Biochemist: This site mixes acidic side chains, which are costly to strip of water, with aromatic rings and an arginine. How does a nanobody accommodate them all?

The target is a DUF3617 domain-containing protein from Paracoccaceae: MRAALILTLALMASGASAQSLYDGTWTYLDASSCRPGSDAVIRVTGSEIRYYESLCRLSNPVPVRDMGATLYDAECAGEGDTWQHRLMLMRTEEGQLLQLTPGRAQLLNACPADSPAEAPGK

The starting nanobody is: QVQLQESGGGLVQAGGSLRLSCTASGRTLSILSVGWFRQAPGKEREFVATVSLLFGRTDYADSVKGRFTISRDNAKNTVYLQMNSLKPEDTAVYYCAATYDIGSRRSERYRYWGQGTQVTVSS

Backbone model:
């Protein structure tokens, strides 16, 4: 008598976790700069980064093994111009966002969820 | 909290060259986009060149393209404006400015400003 226990741990990647690991509102400065209209604030949503007056779309994600980082192609537009570059994002253990481009690195702090002024109802 | 200082201005004959420097204290220029602007007496301040924060993307006013080059030396926390083939119409006070967004042609997008350095091009 033997019970055949077949444990299929096929974790279908739950498609429930929307988002990017890097989604959020981030600042190059401290949290006091997390006000509407601040030039030091960026927003990451899915495959898009919104800077003060420009926008980049991220594509071709390459996860960096065991780093919590993802490398992208960035296609950007602002002020009537377009450009492209490589970009990597990583979350740090302290909840910051590391933004890397060739030869450059910036460490951004998270903005509180209630940073923006209240929008009027509608 | 970013203090900018220009240097390298002076008097030069037409056809000559100068290199301006913009140095920062308080914060590194590696997290900032830097722009150069200039203002001649009686004229509005105008855009000259910018180098962007993220990717070393540069942009130049049409009047200086091919003659001026903006570059960055992060080890010295300095941005340079190399000005070649100078003309009398390049005479102005030159300002460096910085911001946390991509570089812009619009001066109102720059949060931090230096005090300026005079460039005079004699004919």
């Amino acid at each position: 008598m033997r019970a055949a226990l077949i444990l299929t741990l096929a974790l279908m990647a739950s498609g429930a976790s929307a988002q990017s690991l890097y989604d959020g509102t981030w600042t190059y400065l401290d949290a006091s700069s997390c006000r509407p209209g601040s030039d030091a604030v960026i927003r990451v949503t899915g495959s898009e980064i919104r800077y003060y007056e420009s926008l980049c779309r991220l594509s071709n994600p390459v996860p960096v093994r065991d780093m919590g980082a993802t490398l992208y192609d960035a296609e950007c537009a602002g002020e009537g111009d377009t450009w492209q570059h490589r970009l990597m994002l990583m979350r740090t253990e302290e909840g910051q966002l590391l933004q890397l481009t060739p030869g450059r690195a910036q460490l951004l702090n998270a903005c509180p969820a209630d940073s923006p002024a209240e929008a009027p109802g509608k | 909290q970013v203090q900018l200082q220009e240097s390298g201005g002076g008097l030069v004959q037409a056809g000559g060259s100068l290199r301006l420097s913009c140095t920062a204290s308080g914060r590194t220029l590696s997290i900032l986009s830097v722009g150069w602007f200039r203002q001649a007496p009686g004229k509005e301040r105008e855009f000259v060149a910018t180098v962007s924060l993220l990717f070393g993307r540069t942009d130049y006013a049409d009047s200086v393209k091919g003659r001026f080059t903006i570059s960055r030396d992060n080890a010295k926390n300095t941005v340079y404006l190399q000005m070649n083939s100078l003309k009398p119409e390049d005479t102005a006070v030159y300002y460096c400015a910085a911001t946390y967004d991509i570089g812009s042609r619009r001066s109102e997008r720059y949060r931090y400003w230096g005090q300026g350095t005079q460039v005079t091009v004699s004919s």

Structural biologist: The structures and outcomes I describe are computed predictions, plausible but untested by experiment. Numbering is sequential along each chain and follows no antibody scheme.

Biochemist: What happens with Leu54→Ile in the binder's CDR2 and Tyr100→Phe in CDR3?

Structural biologist: Computed binding goes up, and this becomes the working design. Ile54 still rests on target Thr101, but loses leucine's backbone hydrogen bond there and its contacts with Tyr51 and His85. Phe100 keeps target Tyr28, Leu29 and Ala40 and adds Asp39. CDR1 also gains hydrogen bonds, so the source of the benefit is unclear.

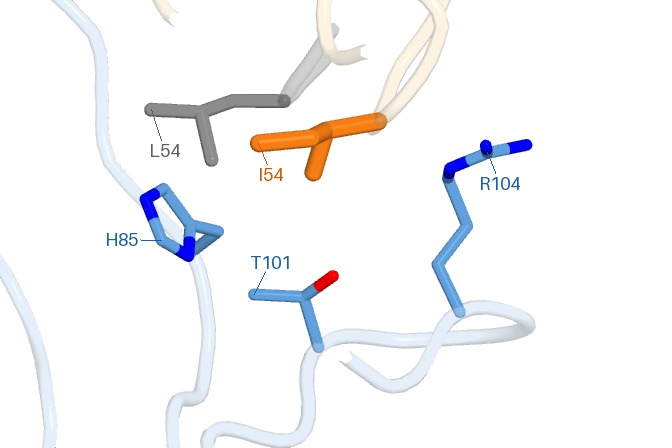
Leu54→Ile near target His85, Thr101 and Arg104, with the old side chain overlaid in gray, the new one orange and target residues blue. In every panel, a dashed line is a polar contact in that particular model; some don't hold up in repeat predictions, and the text doesn't count them.

Biochemist: And Ser30→Phe with Leu32→Asn, in CDR1?

Structural biologist: Computed binding rises, and both are kept. Serine only grazes the target, whereas Phe30 lies against its Tyr28 and Leu29. Asn32 replaces leucine's packing on target Gln106 with hydrogen bonds to Gln106 and Tyr28. These gains apparently outweigh losing the hydrogen bonds CDR1 has just acquired.

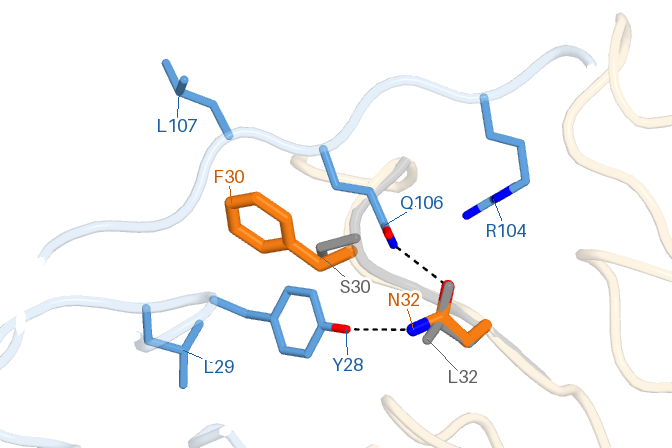
Ser30→Phe and Leu32→Asn with target Tyr28, Leu29 and Gln106.

Biochemist: What about Arg106→Lys and Arg109→Glu in CDR3?

Structural biologist: Computed binding drops sharply. Both arginines form salt bridges with target Glu79, and Arg109 also pairs with target Glu53. Lys106 holds no lasting contact, while Glu109 brings negative charge beside both carboxylates, probably turning attraction into repulsion.

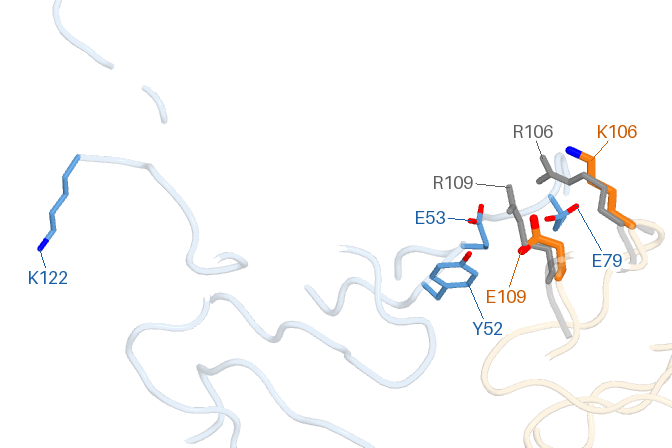
Arg106→Lys and Arg109→Glu with target Tyr52, Glu53 and Glu79.

Biochemist: Suppose we combine Leu29→Gly and Phe30→Tyr in CDR1 with Arg111→Gly in CDR3?

Structural biologist: That lowers computed binding. Gly29 keeps a backbone hydrogen bond to target Arg104 but loses the one to Gln106. The ring at binder position 30 moves from target Tyr28 and Leu29 to Gln106 and Leu107, and Gly111 cannot reproduce arginine's salt bridge with target Asp39. Any of these could contribute.

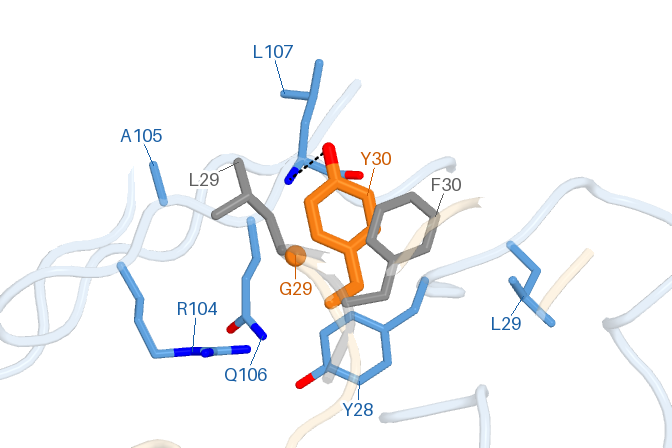
Leu29→Gly and Phe30→Tyr with target Tyr28, Leu29, Arg104, Gln106 and Leu107.

Biochemist: How about Leu53→Gly and Ile54→Met in CDR2, plus Gly103→Ala in CDR3?

Structural biologist: Computed binding goes far down. Ile54 sits against target His85 and Thr101, whereas the more flexible methionine only brushes the surface. Binder positions 53 and 103 make little contact before or after, so the cost may lie in that lost packing or in altered loop shape.

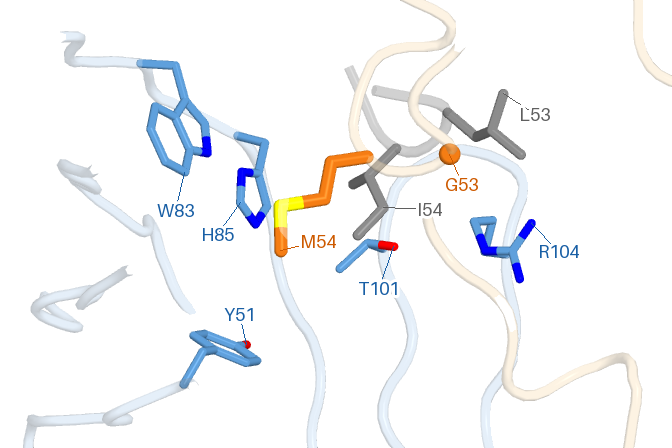
Leu53→Gly and Ile54→Met near target Trp83, His85, Thr101 and Arg104.

Biochemist: And Ile54→Ser with Arg111→Ile?

Structural biologist: There is a large fall in computed binding. Ser54 hydrogen-bonds to target Thr101 and Arg104 but leaves His85, and Ile111 forfeits the salt bridge to target Asp39. New hydrogen bonds must compete with water, and may not repay those losses.

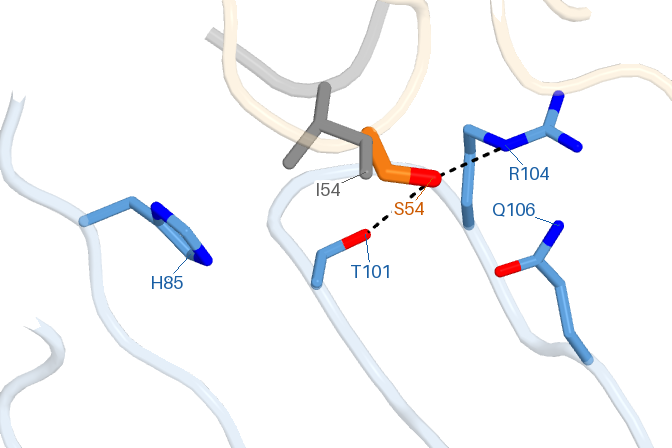
Ile54→Ser beside target His85, Thr101 and Arg104.

Biochemist: What of Thr28→Ser, Arg57→Lys and Arg109→Leu, one in each loop?

Structural biologist: Computed binding goes down. Binder position 28 stays marginal, and Lys57 preserves the salt bridge to target Asp81. Leu109 still touches target Glu53, but loses Tyr52 and both salt bridges, making it the likeliest cause.

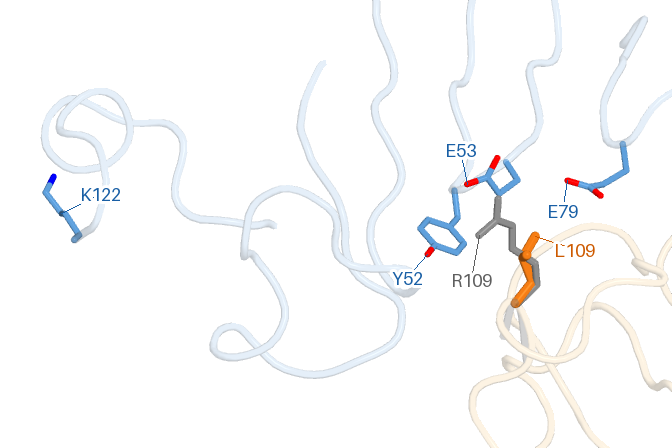
Arg109→Leu with target Tyr52, Glu53 and Glu79.

Biochemist: What do Leu29→Asn, Phe55→Ile and Asp101→Ala do, again across all three loops?

Structural biologist: Computed binding climbs substantially, and all three enter the working design. Asn29 adds a hydrogen bond to the backbone of target Ala105, and Ile55 reaches target His85 as well as Trp83. Ala101 gives up aspartate's hydrogen bonds to target Glu53 and Ser54, but removes a negative charge beside that glutamate. Neighbouring binder Ile102 now makes a backbone hydrogen bond to target Glu53 and touches Tyr51. Relief of repulsion is plausible, though no change is isolated.

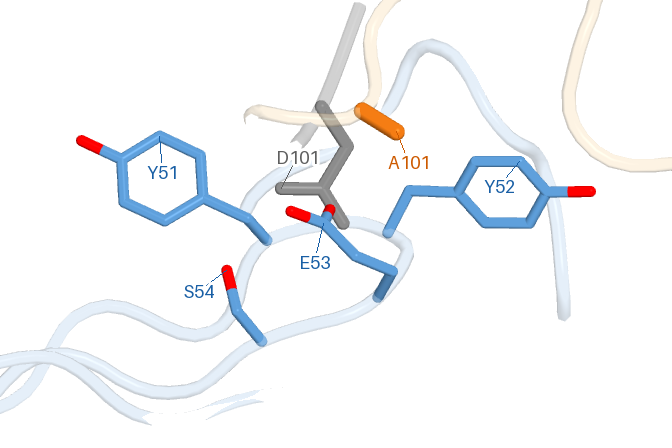
Asp101→Ala with target Tyr51, Tyr52, Glu53 and Ser54.

Biochemist: What if Phe100→Tyr accompanies Arg109→Met?

Structural biologist: Computed binding falls steeply. Tyr100 touches the same residues as phenylalanine. Met109 retains packing against target Tyr52 and Glu53 but cannot form the salt bridge with Glu79, and binder Ala101 and Ile102 lose hold of target Glu53. Packing alone seems insufficient at 109.

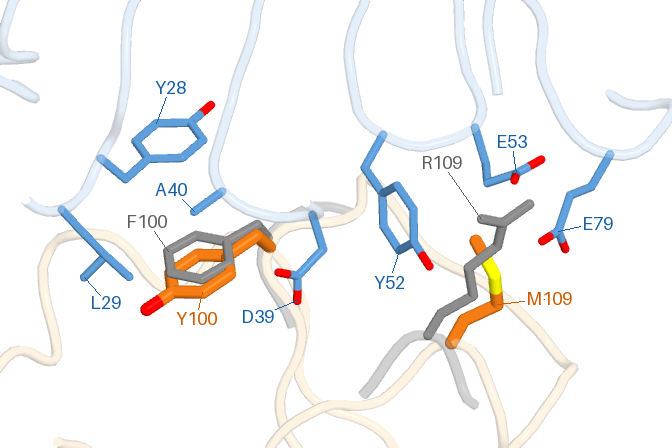
Phe100→Tyr and Arg109→Met with target Tyr28, Asp39, Tyr52, Glu53 and Glu79.

Biochemist: And the variant with Phe30→Ser and Arg109→Asp?

Structural biologist: Its computed binding is lower. Ser30 loses the ring's packing against target Tyr28. Asp109 hydrogen-bonds to target Tyr52, but trades the Glu79 salt bridge for a like charge near Glu53. Binder Ala101 and Ile102 again disengage from that residue.

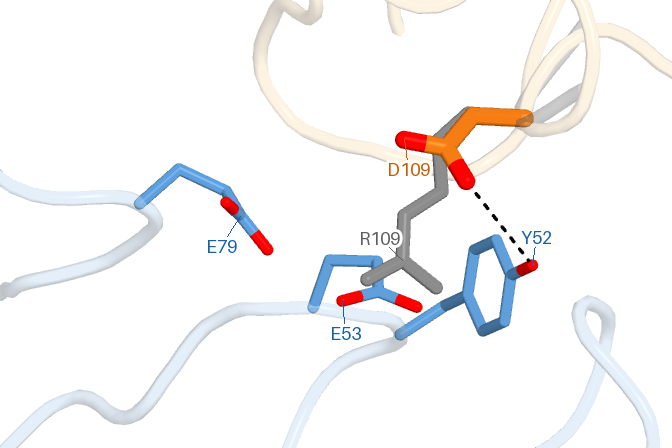
Arg109→Asp with target Tyr52, Glu53 and Glu79.

Biochemist: How do Arg57→Asn and Arg111→Leu fare?

Structural biologist: They take computed binding down a long way. Arg57 pairs with target Asp81 and leans on Trp83, while asparagine finds no stable partner. Leu111 touches target Asp39 without balancing its charge. Losing both salt bridges probably matters.

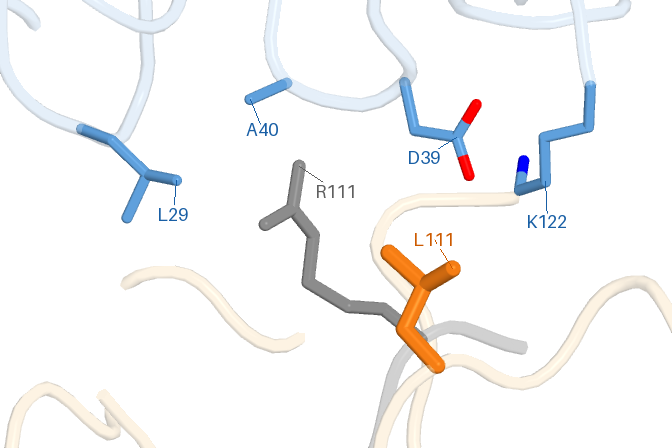
Arg111→Leu near target Leu29, Asp39 and Ala40.

Biochemist: What about Gly103→Asp with Arg109→Tyr?

Structural biologist: Computed binding is much reduced. Tyr109 covers target Tyr52, Glu53 and Glu79, but lacks arginine's salt bridge. Asp103 keeps glycine's backbone hydrogen bond to target Glu53 while adding negative charge to an acidic region, which may compound the loss.

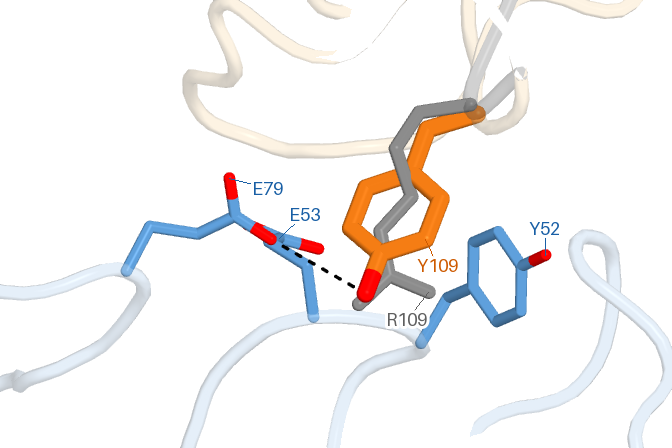
Arg109→Tyr with target Tyr52, Glu53 and Glu79.

Biochemist: And Ile54→Phe with Gly103→Arg?

Structural biologist: Computed binding goes up, so both join the working design. Ile54 by now rests only on target Thr101. Phe54 also reaches target Tyr51, His85 and Gln99, and restores the backbone hydrogen bond to Thr101. Arg103 keeps its backbone bond, lies against target Trp83 and forms a salt bridge with Asp81. Fuller packing and complementary charge could both help.

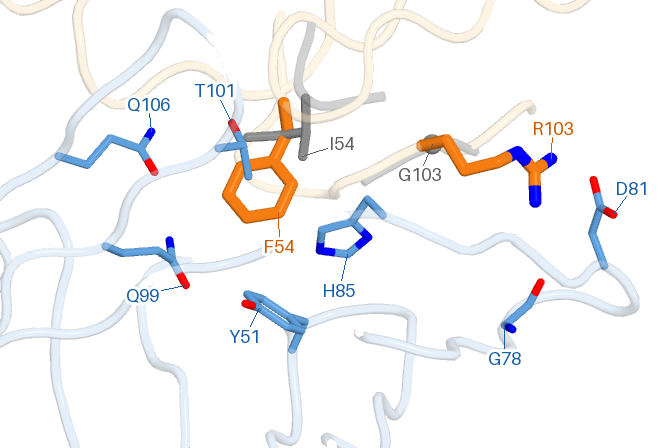
Ile54→Phe and Gly103→Arg with target Tyr51, Asp81, His85, Gln99 and Thr101.

Biochemist: What follows from Arg103→Phe and Arg105→Lys in CDR3?

Structural biologist: Computed binding is about level, and the working design stays. Phe103 keeps the contacts with target Glu53 and Trp83 but not the Asp81 salt bridge, suggesting that this bridge is dispensable. Binder position 105 only skims target Glu79 with either side chain.

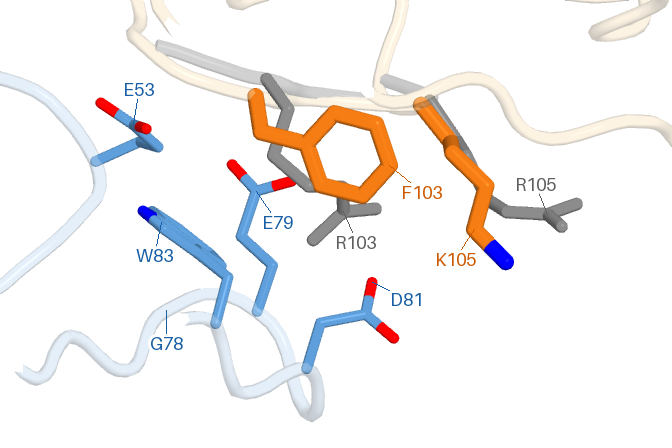
Arg103→Phe and Arg105→Lys with target Glu53, Glu79, Asp81 and Trp83.

Biochemist: How about Leu53→Gln and Ala101→Arg?

Structural biologist: Computed binding drops heavily. Gln53 rests on target Arg104 as leucine does, and Arg101 gains salt bridges to target Glu53 and Glu79, so their own contacts don't explain it. Binder Phe54 and Ile102 lose their backbone hydrogen bonds, however, hinting that the bulky arginine may disturb the fit.

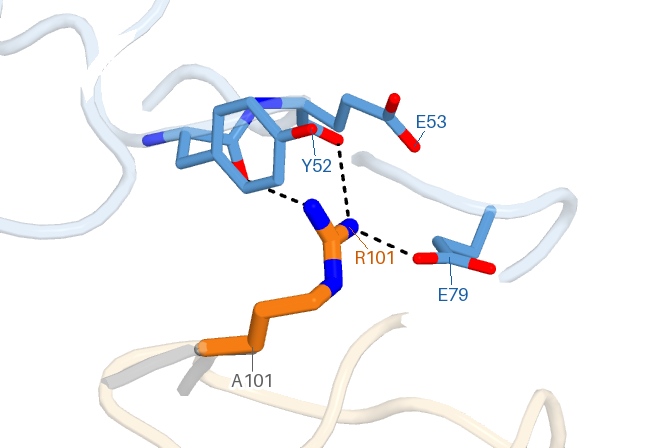
Ala101→Arg with target Tyr52, Glu53 and Glu79.

Biochemist: And Ile102→Tyr with Arg106→Lys?

Structural biologist: Computed binding declines. Tyr102 keeps target Trp83 and Glu53 but loses Tyr51, and Lys106 touches target Glu79 without arginine's salt bridge. Binder Phe54 also loses some packing and its backbone bond, so the disturbance seems to spread to CDR2.

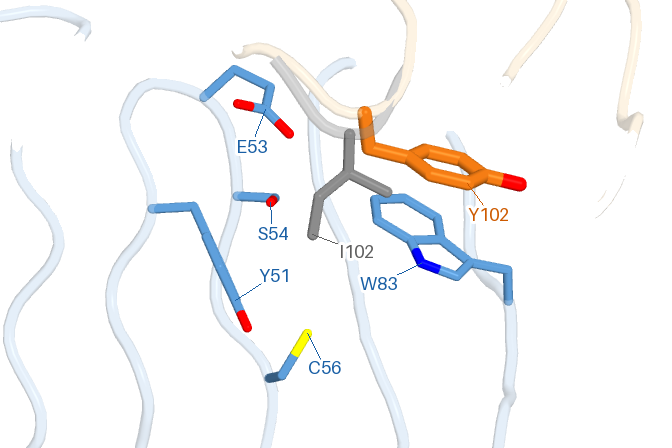
Ile102→Tyr with target Tyr51, Glu53 and Trp83.

Biochemist: What about Leu53→Phe with Arg103→Asn?

Structural biologist: Computed binding is essentially unchanged, and neither is adopted. Phe53 lies on target Arg104 like leucine. Asn103 retains target Glu53 and Trp83 and swaps the Asp81 salt bridge for a hydrogen bond. Binder Phe54 loses its backbone bond without evident cost.

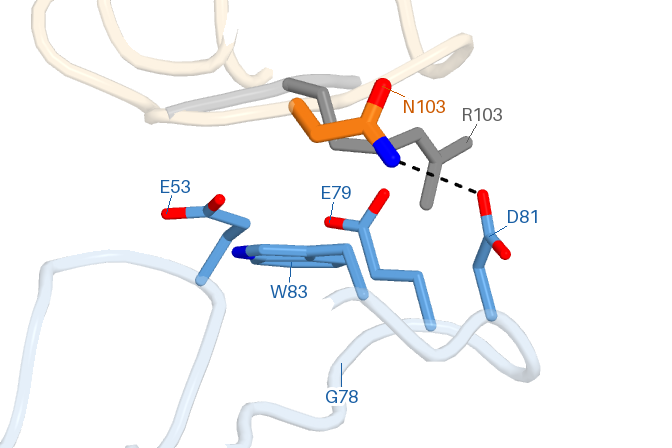
Arg103→Asn with target Glu53, Asp81 and Trp83.

Biochemist: Which design comes out best overall?

Structural biologist: The one carrying Leu29→Asn, Ser30→Phe, Leu32→Asn, Leu54→Phe, Phe55→Ile, Tyr100→Phe, Asp101→Ala and Gly103→Arg. Its computed binding is far above the start's, and its interface is confidently predicted.

Its sequence is: QVQLQESGGGLVQAGGSLRLSCTASGRTNFINSVGWFRQAPGKEREFVATVSLFIGRTDYADSVKGRFTISRDNAKNTVYLQMNSLKPEDTAVYYCAATFAIRSRRSERYRYWGQGTQVTVSS

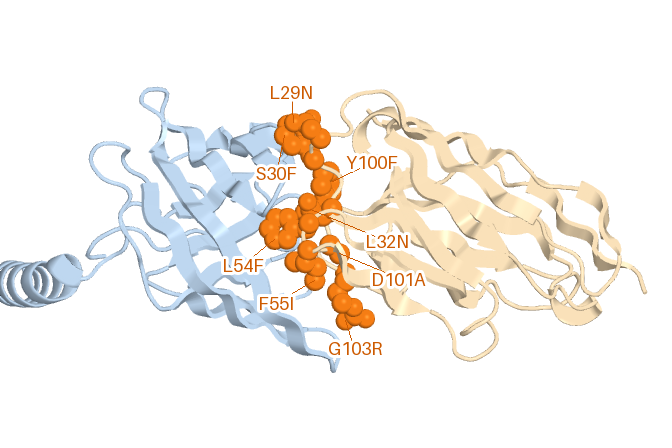
The final complex, with the target pale blue, the binder pale orange and side chains that differ from the start as orange spheres.

Biochemist: So what does this target want from a binder?

Structural biologist: The changes come in groups, so individual preferences are inferences. The predictions favor binder arginines facing the target's acids: Arg57 at Asp81, Arg106 and Arg109 at Glu79, and Arg111 at Asp39. They also favor hydrophobic side chains on its aromatic surfaces: binder Phe30 and Phe100 at target Tyr28, and binder Phe54, Ile55 and Ile102 across target Tyr51, Trp83 and His85. In CDR1, Asn29 and Asn32 supply hydrogen bonds around target Gln106.

Binder position 101 does best as a small, neutral alanine, perhaps letting the adjacent backbone bond to target Glu53. Position 103 accepts arginine, phenylalanine or asparagine, each touching target Trp83. The predictions argue against placing acids near target Glu53 and Glu79, exchanging binder Arg109 or Arg111 for uncharged packing, and crowding position 101 for the sake of extra salt bridges.